User: What is the target, and where does the binder sit?

Target: MRGKERPKFKYDYLRGFIRENFETLANYASFLGISPSTLNDRLNGNTSFTQDDIYKTANFALDRKLTAAEVDLLFFNF

Starting antibody Fv: VH: EVKLEESGGGLVQPGGSMKLSCVASGIDISDYRMSWVRQSPEKGLEWVAEIDRESNNYATHYAASVKGRFTISRDDSKSSVYLQMNNLRPEDTGIYYCTTGTGGTPPRNYWGQGTSLTVSS VL: DIVLTQSPASLAVSLGQRATISCRASESLSGDGVNFMNWFQQRPGQPPKLLIYASSLRKSGVPARFSGSGSGTDFSLNIHPMEEDDTAMYFCQQYRELPWTFGGGTKLEIK

Backbone model:
Amino acid sequence: MRGKERPKFKYDYLRGFIRENFETLANYASFLGISPSTLNDRLNGNTSFTQDDIYKTANFALDRKLTAAEVDLLFFNF
Amino acid sequence: EVKLEESGGGLVQPGGSMKLSCVASGIDISDYRMSWVRQSPEKGLEWVAEIDRESNNYATHYAASVKGRFTISRDDSKSSVYLQMNNLRPEDTGIYYCTTGTGGTPPRNYWGQGTSLTVSS
Amino acid sequence: DIVLTQSPASLAVSLGQRATISCRASESLSGDGVNFMNWFQQRPGQPPKLLIYASSLRKSGVPARFSGSGSGTDFSLNIHPMEEDDTAMYFCQQYRELPWTFGGGTKLEIK
């Protein structure tokens, strides 16, 4: 897949999740341990969310774990 | 605006009983794990009990100091949380807060103003 | 139970200067890249208010002069510059494991 155009995921649901649960992109960026500009690159599809980003979100963003369906909607939506 | 409002505190003799209520407005508490936290000058802030959502079968947990004497419950249709306190002791004296904010990383952390309980002869 | 030890118990700081409050845990509060530590402010006559979660994430509406840091067993809350409104009790709280526990508190005042 490197060197080829990869699928461009849509993050509209993730943006809504961030607004609801972190209030700002800056807070979510800090939660992931990345810069706001790095988060913007990921949200715009210029770079991929890592397994670590998804794991942290799925397990620690709420006071419960996200379901597989929720993870799919947030990170793997076309 | 979110508001948690506790009531039911007062003066009670050792060995007595009291029931605290917490009514929420501006949020849907069915989405939240709800807790009671108490505060006294002697012990500071102390988590007392929690009750989870319907999705986790309303699972409850208690501090060792209150287990067997206190019962937390909720009625999501009334937007309410309760704490039944039996066999009260002087060390149960304090301000009791209803809160969403003790067992996780909730960016939406809410506390009530508290209701005062005094257990004294 | 995880015991949280705050220091100092009381602190007086001049306006505009830096206040530093420590919280030490009896067991690590770190796991899977997350620090399970909150900081609360309690002004006189008010309930506690969340300032910092996950050791370093500032709650929305909390001024940038508040910052949290640390990992493992050692954490700190930093307030710079100190303002008059910052006179309050400050508590750390762990949420790594039941029972959820709080530090004993630090009283912060203007010198």
């Amino acid at each position: 897949m490197r060197g080829k155009e990869r699928p461009k995921f849509k993050y509209d649901y993730l943006r809504g999740f961030i607004r609801e649960n972190f209030e700002t992109l800056a807070n979510y960026a800090s939660f992931l341990g990345i810069s706001p500009s790095t988060l913007n690159d990921r949200l715009n599809g210029n770079t991929s969310f890592t397994q670590d980003d998804i794991y942290k979100t799925a397990n620690f963003a709420l006071d419960r774990k996200l379901t597989a369906a929720e993870v799919d909607l947030l990170f793997f939506n076309f | 605006e979110v508001k948690l409002e506790e009531s039911g505190g007062g003066l009670v003799q050792p060995g007595g009983s009291m029931k605290l209520s917490c009514v929420a407005s501006g949020i849907d508490i069915s989405d939240y794990r709800m807790s009671w936290v108490r505060q006294s000058p002697e012990k500071g802030l102390e988590w007392v009990a929690e009750i989870d959502r319907e999705s986790n079968n309303y699972a409850t947990h208690y501090a060792a100091s209150v287990k067997g004497r206190f019962t937390i419950s909720r009625d999501d249709s009334k937007s309410s949380v309760y704490l039944q306190m039996n066999n009260l002791r002087p060390e149960d004296t304090g301000i009791y807060y209803c809160t969403t904010g003790t067992g996780g990383t909730p960016p939406r952390n809410y506390w009530g103003q508290g209701t005062s309980l005094t257990v004294s002869s | 139970d995880i015991v949280l030890t705050q220091s100092p118990a009381s602190l007086a700081v001049s306006l505009g200067q830096r206040a530093t409050i420590s919280c030490r845990a009896s067991e690590s509060l770190s796991g899977d890249g997350v620090n399970f530590m909150n900081w609360f402010q309690q002004r006189p006559g008010q309930p506690p208010k969340l300032l910092i979660y996950a050791s370093s994430l500032r709650k929305s509406g909390v001024p940038a002069r508040f910052s949290g840091s640390g990992s493992g067993t050692d954490f700190s809350l930093n307030i710079h510059p100190m303002e008059e409104d910052d006179t309050a009790m400050y508590f750390c709280q762990q949420y790594r494991e039941l029972p959820w526990t709080f530090g004993g508190g630090t009283k912060l005042e203007i010198k």

Model: The target is a DUF739 family protein from Dialister. The site combines helical residues, including Glu20, Phe22 and Phe60, with loop residues such as Glu23 and Asp63. All structures and binding outcomes here are computed, not measured. H: and L: mark the antibody's heavy and light chains, each numbered sequentially, and unprefixed residues are the target's. The baseline is the best design so far.

User: After H:Arg33Lys and L:Tyr53Asp, how well is it predicted to bind?

Model: Probably less well. In the baseline, H:Arg33 hydrogen-bonds to the Asp63 backbone, and the framework residue L:Tyr53 grazes Phe22 and Asn27. The variant has no reliable pose, and either mutation could be responsible.

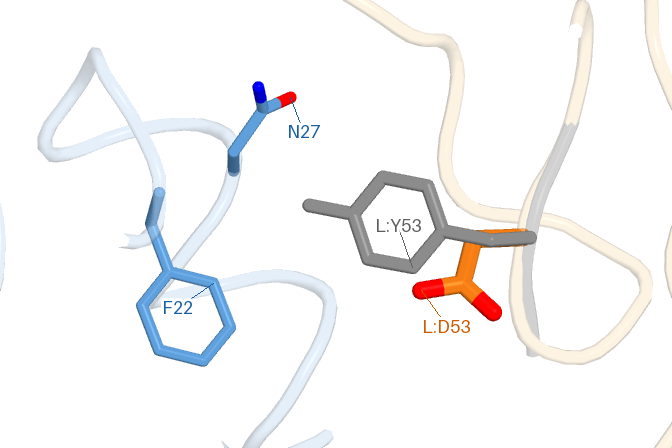
L:Tyr53Asp overlaid on the baseline pose near Phe22 and Asn27, with the old side chain gray, the new one orange and target residues blue. The close-ups each come from a single predicted structure, whose polar contacts are dashed; the text follows the consensus of the predictions, so the two can differ.

User: With L:Phe36Trp, would binding suffer?

Model: Yes, it is predicted to. L:Phe36, in CDR-L1, rests against Phe60. With tryptophan the model cannot place the antibody confidently, perhaps because the larger ring fits this spot poorly.

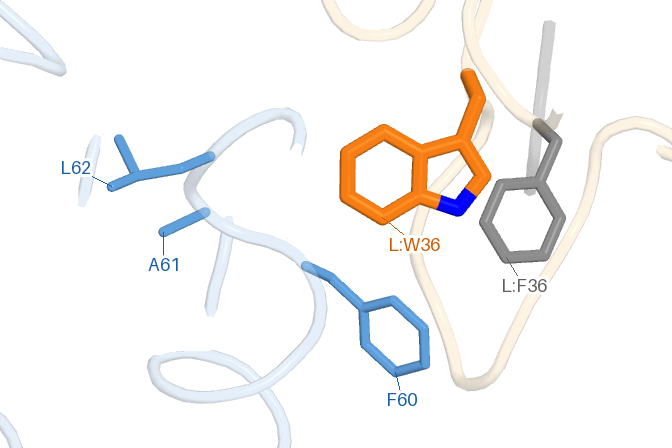
L:Phe36Trp beside Phe60, Ala61 and Leu62.

User: Is H:Arg53Lys with H:Arg108Ser worth synthesizing, going by predicted affinity?

Model: No, it is expected to bind worse. H:Arg53 in CDR-H2 forms a salt bridge with Asp63, and H:Arg108 in CDR-H3 forms one with Glu20. Lysine keeps the charge with less reach, while serine gives up both. No dependable pose emerges to show which matters more.

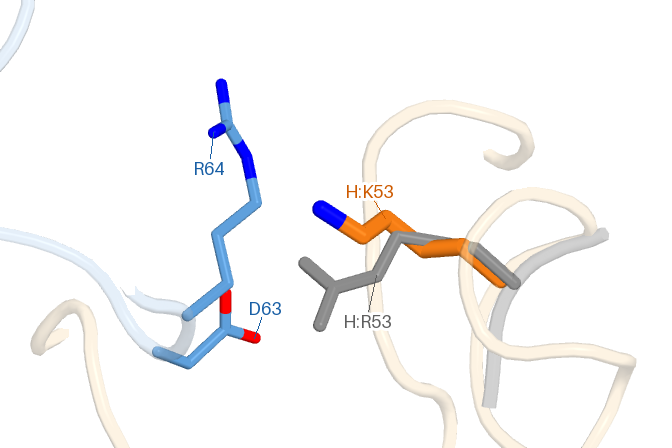
H:Arg53Lys overlaid on the baseline pose near Asp63 and Arg64.

User: Is H:Arg53Tyr with H:Asn56Asp worth pursuing?

Model: No, predicted binding is weaker. Tyrosine cannot form the Asp63 salt bridge, and H:Asn56, which has no stable target contact, becomes acidic. Both could disfavor approach to Asp63, though the pose is too uncertain to tell.

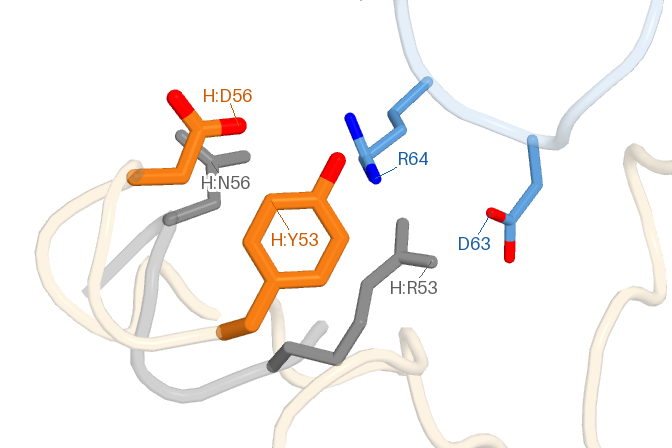
H:Arg53Tyr and H:Asn56Asp with Asp63 and Arg64.

User: Does L:Tyr53Asp alone enhance computed affinity over the baseline?

Model: No, predicted affinity is diminished. This mutation by itself leaves the pose unresolved. A small charged group is plausibly a poor neighbor for the Phe22 ring, even though tyrosine only brushes it.

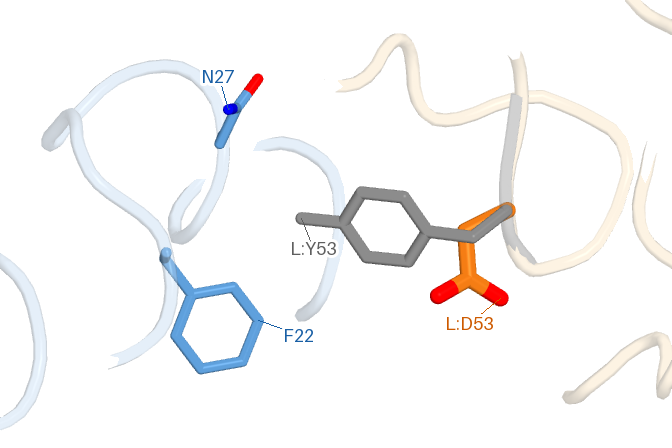
L:Tyr53Asp overlaid on the baseline pose beside Phe22 and Asn27.

User: How well is it expected to bind after H:Arg33Lys and L:Asp32Val?

Model: Probably less well. L:Asp32 lies against Tyr55 and Phe60 and hydrogen-bonds to Tyr55, which a valine side chain cannot do. Lysine may also miss the Asp63 backbone. Without a trustworthy pose, these effects remain inseparable.

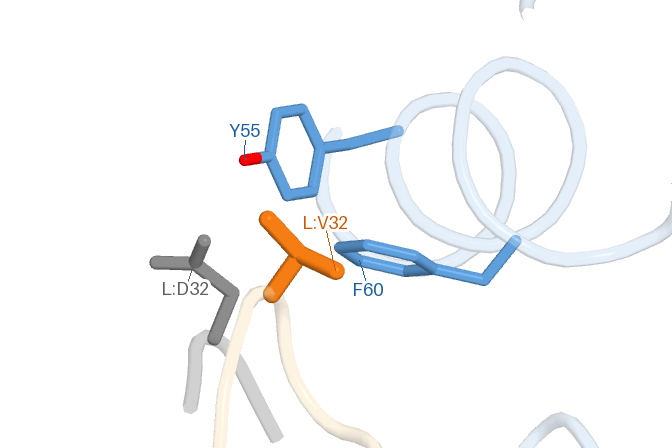
L:Asp32Val overlaid on the baseline pose near Tyr55 and Phe60.

User: Would L:Leu57Tyr with L:Ser60His hurt binding?

Model: Yes, binding is expected to suffer. In CDR-L2, L:Leu57 nestles against Ser30 and Phe31, while L:Ser60 touches Glu23 and makes a backbone hydrogen bond with it. Two bulkier rings might crowd this edge, but the model settles on no clear arrangement.

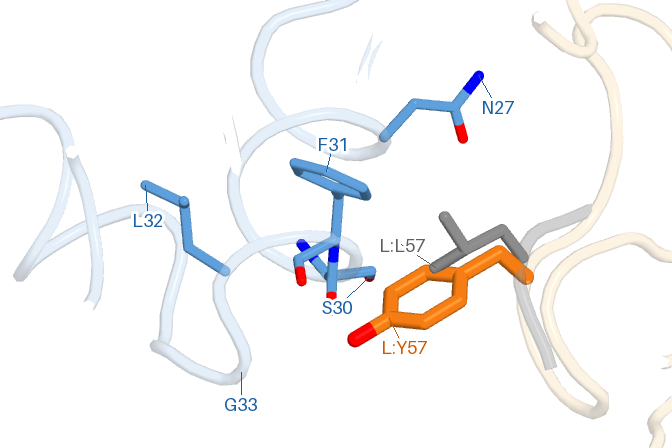
L:Leu57Tyr overlaid on the baseline pose near Asn27, Ser30 and Phe31.

User: Do the predictions justify synthesizing H:Pro107Ile with L:Ser60Arg?

Model: Probably not, as predicted binding looks unchanged. H:Pro107 contacts Asn21 and Phe22, whereas isoleucine contacts Glu20 and Asn21. L:Arg60 keeps serine's interactions with Glu23 without adding a salt bridge. H:Thr105 picks up Asn21 and Leu62, and L:Leu57 reaches Asn27, but with no net benefit. The starting design remains the baseline.

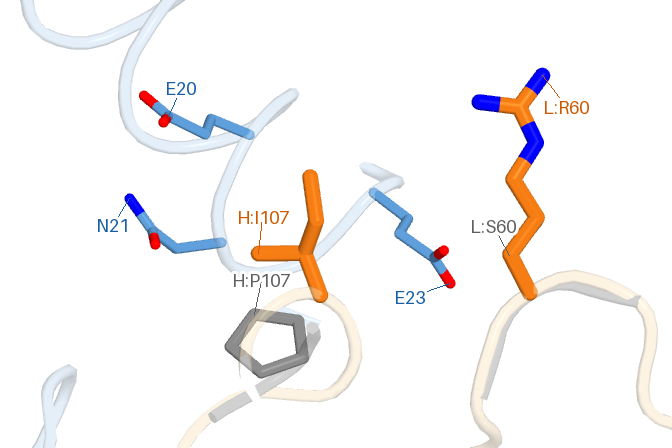
H:Pro107Ile and L:Ser60Arg near Glu20, Asn21 and Glu23, with the old binder overlaid on the new pose.

User: Is H:Pro107Tyr with L:Lys59Asn worth pursuing for binding?

Model: No, it is modelled to bind worse. Asparagine lacks the charge for L:Lys59's salt bridge with Glu23, and tyrosine puts a large ring where proline meets Asn21 and Phe22. Either might explain why no credible pose appears.

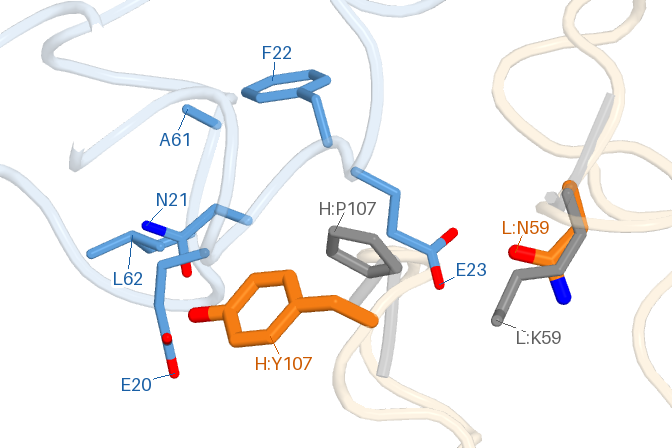
H:Pro107Tyr and L:Lys59Asn overlaid on the baseline pose near Glu20, Asn21, Phe22 and Glu23.

User: Does L:Tyr53Trp show higher modelled affinity than the baseline?

Model: Yes, predicted affinity is enhanced. Tryptophan sits against Phe22, which tyrosine only skims. L:Leu57 gains contact with Asn27, while H:Pro107 leaves Phe22. The broader aromatic surface probably covers that hydrophobic ring better, consistent with the aspartate result. This becomes the baseline.

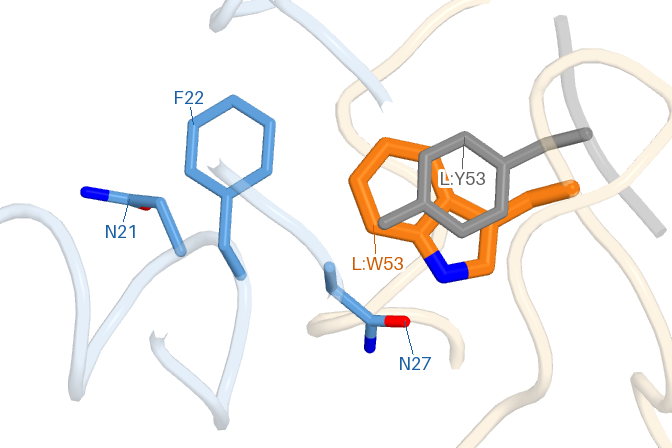
L:Tyr53Trp beside Asn21, Phe22 and Asn27.

User: After L:Phe36Ile, how well is it predicted to bind?

Model: Probably less well. Isoleucine still touches Phe60, and L:Val34 gains Lys56, but L:Arg58 loses its backbone hydrogen bond with Asn27 and L:Lys59 its salt bridge with Glu23. Together with L:Phe36Trp, this suggests that phenylalanine's shape helps seat the light chain.

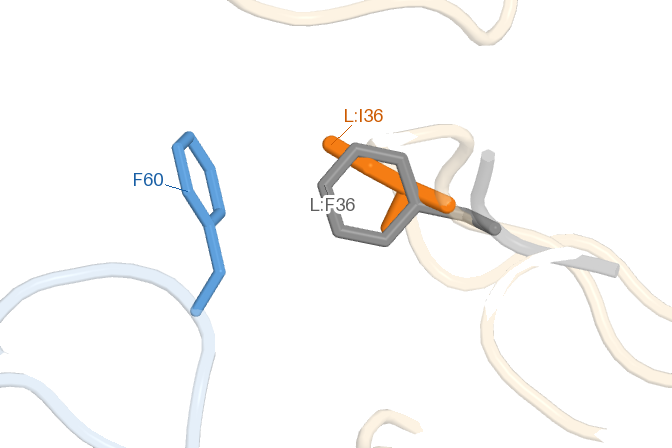
L:Phe36Ile beside Phe60.

User: If H:Arg53Tyr and L:Asn35Ser were made, would binding suffer?

Model: Yes, according to the prediction. Tyrosine only brushes Asp63 and Arg64, and neither residue at L:35 steadily contacts the target. The lost Asp63 salt bridge is the likelier cause, apparently outweighing any relief from removing a positive charge near Arg64.

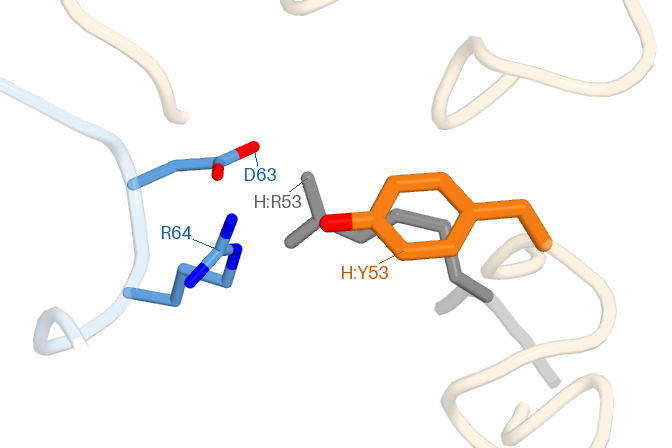
H:Arg53Tyr beside Asp63 and Arg64.

User: Is H:Thr105Ser with H:Pro106Ser worth making, judging by computed affinity?

Model: Yes, likely worth it, as predicted binding improves. H:Thr105 hydrogen-bonds to the backbone of Ala61, and serine reaches that of Phe60 as well. H:Ser106 grazes Asn21, where proline has no lasting contact. A more flexible CDR-H3 may settle more easily, though neither mutation is tested alone. Both enter the baseline.

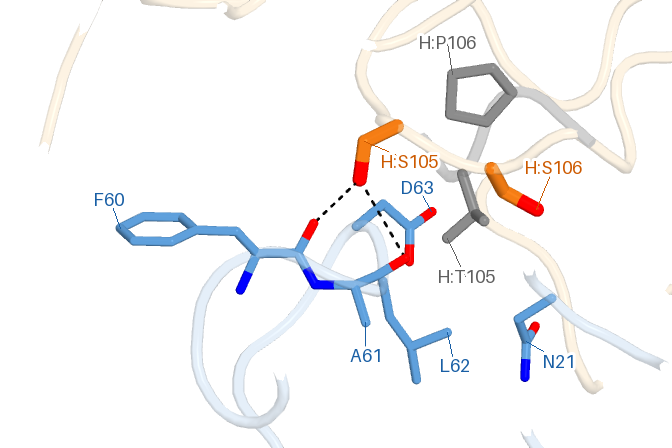
H:Thr105Ser and H:Pro106Ser near Asn21, Phe60, Ala61, Leu62 and Asp63.

User: Is the reversion L:Trp53Tyr worth pursuing?

Model: No, it is predicted to bind worse. Tyrosine trades packing against Phe22 for a hydrogen bond to its backbone, and the salt bridge between L:Lys59 and Glu23 disappears. Covering the ring seems more valuable than that polar contact.

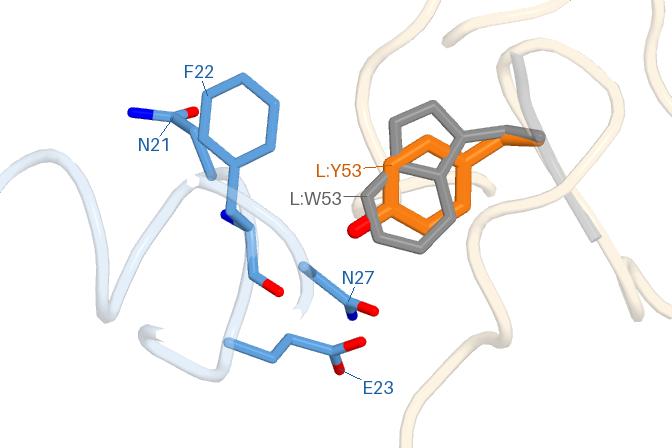
L:Trp53Tyr near Asn21, Phe22, Glu23 and Asn27.

User: Does H:Pro107Ala raise predicted affinity over the baseline?

Model: No, computed affinity falls. Proline now lies against Asn21 and Glu23, and alanine keeps only Glu23. Alanine may simply be too small, since the earlier isoleucine variant retains Asn21 and holds steady, albeit alongside another mutation.

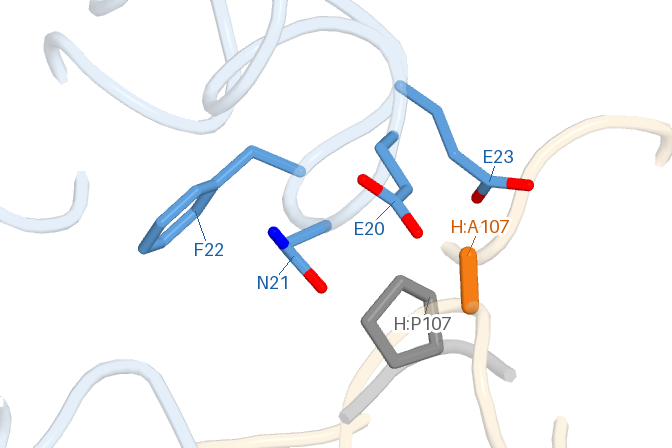
H:Pro107Ala near Glu20, Asn21, Phe22 and Glu23.

User: How well is it expected to bind after H:Ser105Val and L:Gly31Ile?

Model: Probably better than before. H:Val105 gives up serine's hydrogen bonds to the Phe60 and Ala61 backbone and leans on Leu62 and Asp63. L:Ile31 presses against Phe60, which glycine hardly reaches. L:Val34 gains Lys56, while L:Asp32 stops packing against Tyr55. Extra hydrophobic burial plausibly explains the gain, but the credit cannot be divided. Both are carried into the baseline.

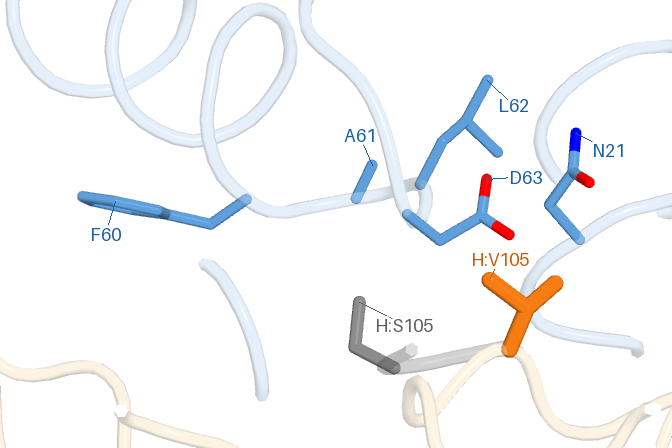
H:Ser105Val near Asn21, Phe60, Ala61, Leu62 and Asp63.

User: Would binding suffer with L:Leu57Asn?

Model: Yes, and the predicted loss is large. Leucine fits against Phe22, Asn27 and Ser30. Asparagine keeps Asn27 and hydrogen-bonds to Ser30, but leaves Phe22. New contacts from H:Pro107 to Phe22 and L:Trp53 to Asn27 do not compensate. Burying a polar amide in place of leucine is probably costly here.

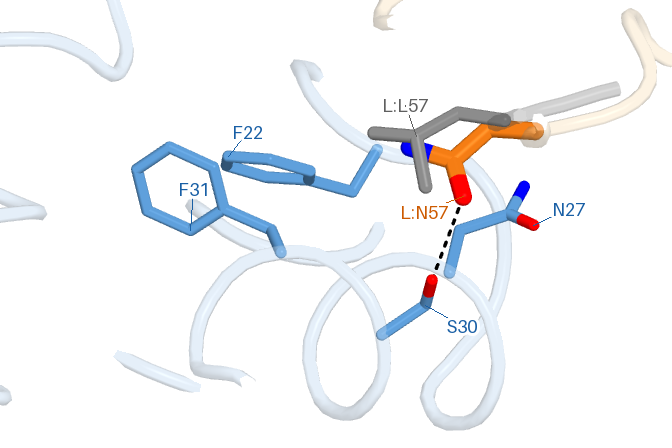
L:Leu57Asn among Phe22, Asn27, Ser30 and Phe31.

User: Is L:Trp53Tyr with L:Arg58Leu worth synthesizing?

Model: No, its predicted binding is weaker. L:Leu58 preserves arginine's backbone hydrogen bond with Asn27. L:Tyr53 hydrogen-bonds to Glu23, Asn27 and the Phe22 backbone, but lacks tryptophan's packing against Phe22. That reversion is already unfavorable alone, so leucine's own effect is unclear.

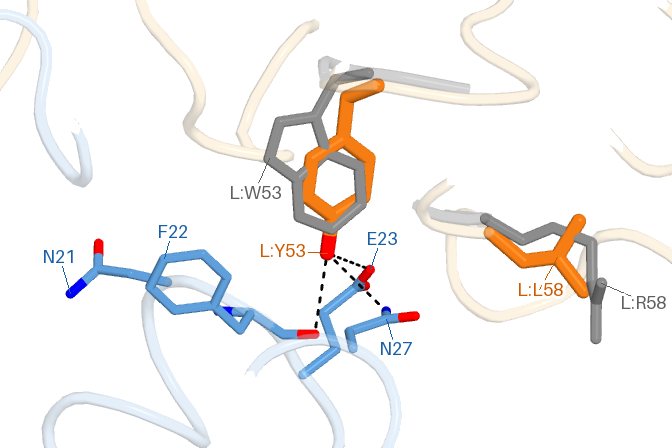
L:Trp53Tyr and L:Arg58Leu near Asn21, Phe22, Glu23 and Asn27.

User: Which design is best overall?

Model: The one carrying H:Thr105Val (by way of serine), H:Pro106Ser, L:Gly31Ile and L:Tyr53Trp. It is predicted to bind far better than the start, with a confidently modelled interface.

Final design: VH: EVKLEESGGGLVQPGGSMKLSCVASGIDISDYRMSWVRQSPEKGLEWVAEIDRESNNYATHYAASVKGRFTISRDDSKSSVYLQMNNLRPEDTGIYYCTTGTGGVSPRNYWGQGTSLTVSS VL: DIVLTQSPASLAVSLGQRATISCRASESLSIDGVNFMNWFQQRPGQPPKLLIWASSLRKSGVPARFSGSGSGTDFSLNIHPMEEDDTAMYFCQQYRELPWTFGGGTKLEIK

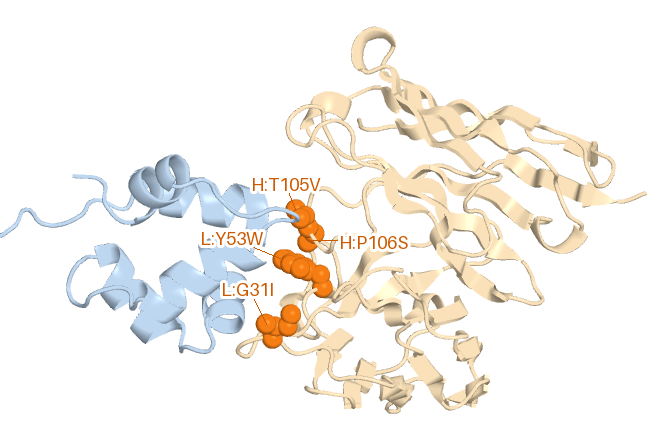
The final complex, with the target pale blue, the binder pale orange and side chains that differ from the start as orange spheres.

User: What does this target want from a binder?

Model: The predictions favor well-fitted hydrophobic cover for Phe22 and Phe60. At Phe22, that means a broad aromatic at L:53 and leucine at L:57. At Phe60, it means phenylalanine at L:36, flanked by aliphatic L:Ile31 and L:Val34. In CDR-H3, they favor proline or a similarly sized nonpolar residue at H:107 against Asn21, with H:Val105 against Leu62, although H:Val105 and L:Ile31 are tested only together.

They also favor keeping positive partners for the target's acids: H:Arg108 for Glu20, L:Lys59 for Glu23 and H:Arg53 for Asp63, with H:Arg33 bonded to the Asp63 backbone. That evidence is less direct, because each is mutated only in pairs.

They disfavor aspartate at L:53, tryptophan or isoleucine at L:36, alanine at H:107, and trading hydrophobic cover of Phe22 for hydrogen bonds, above all at L:57.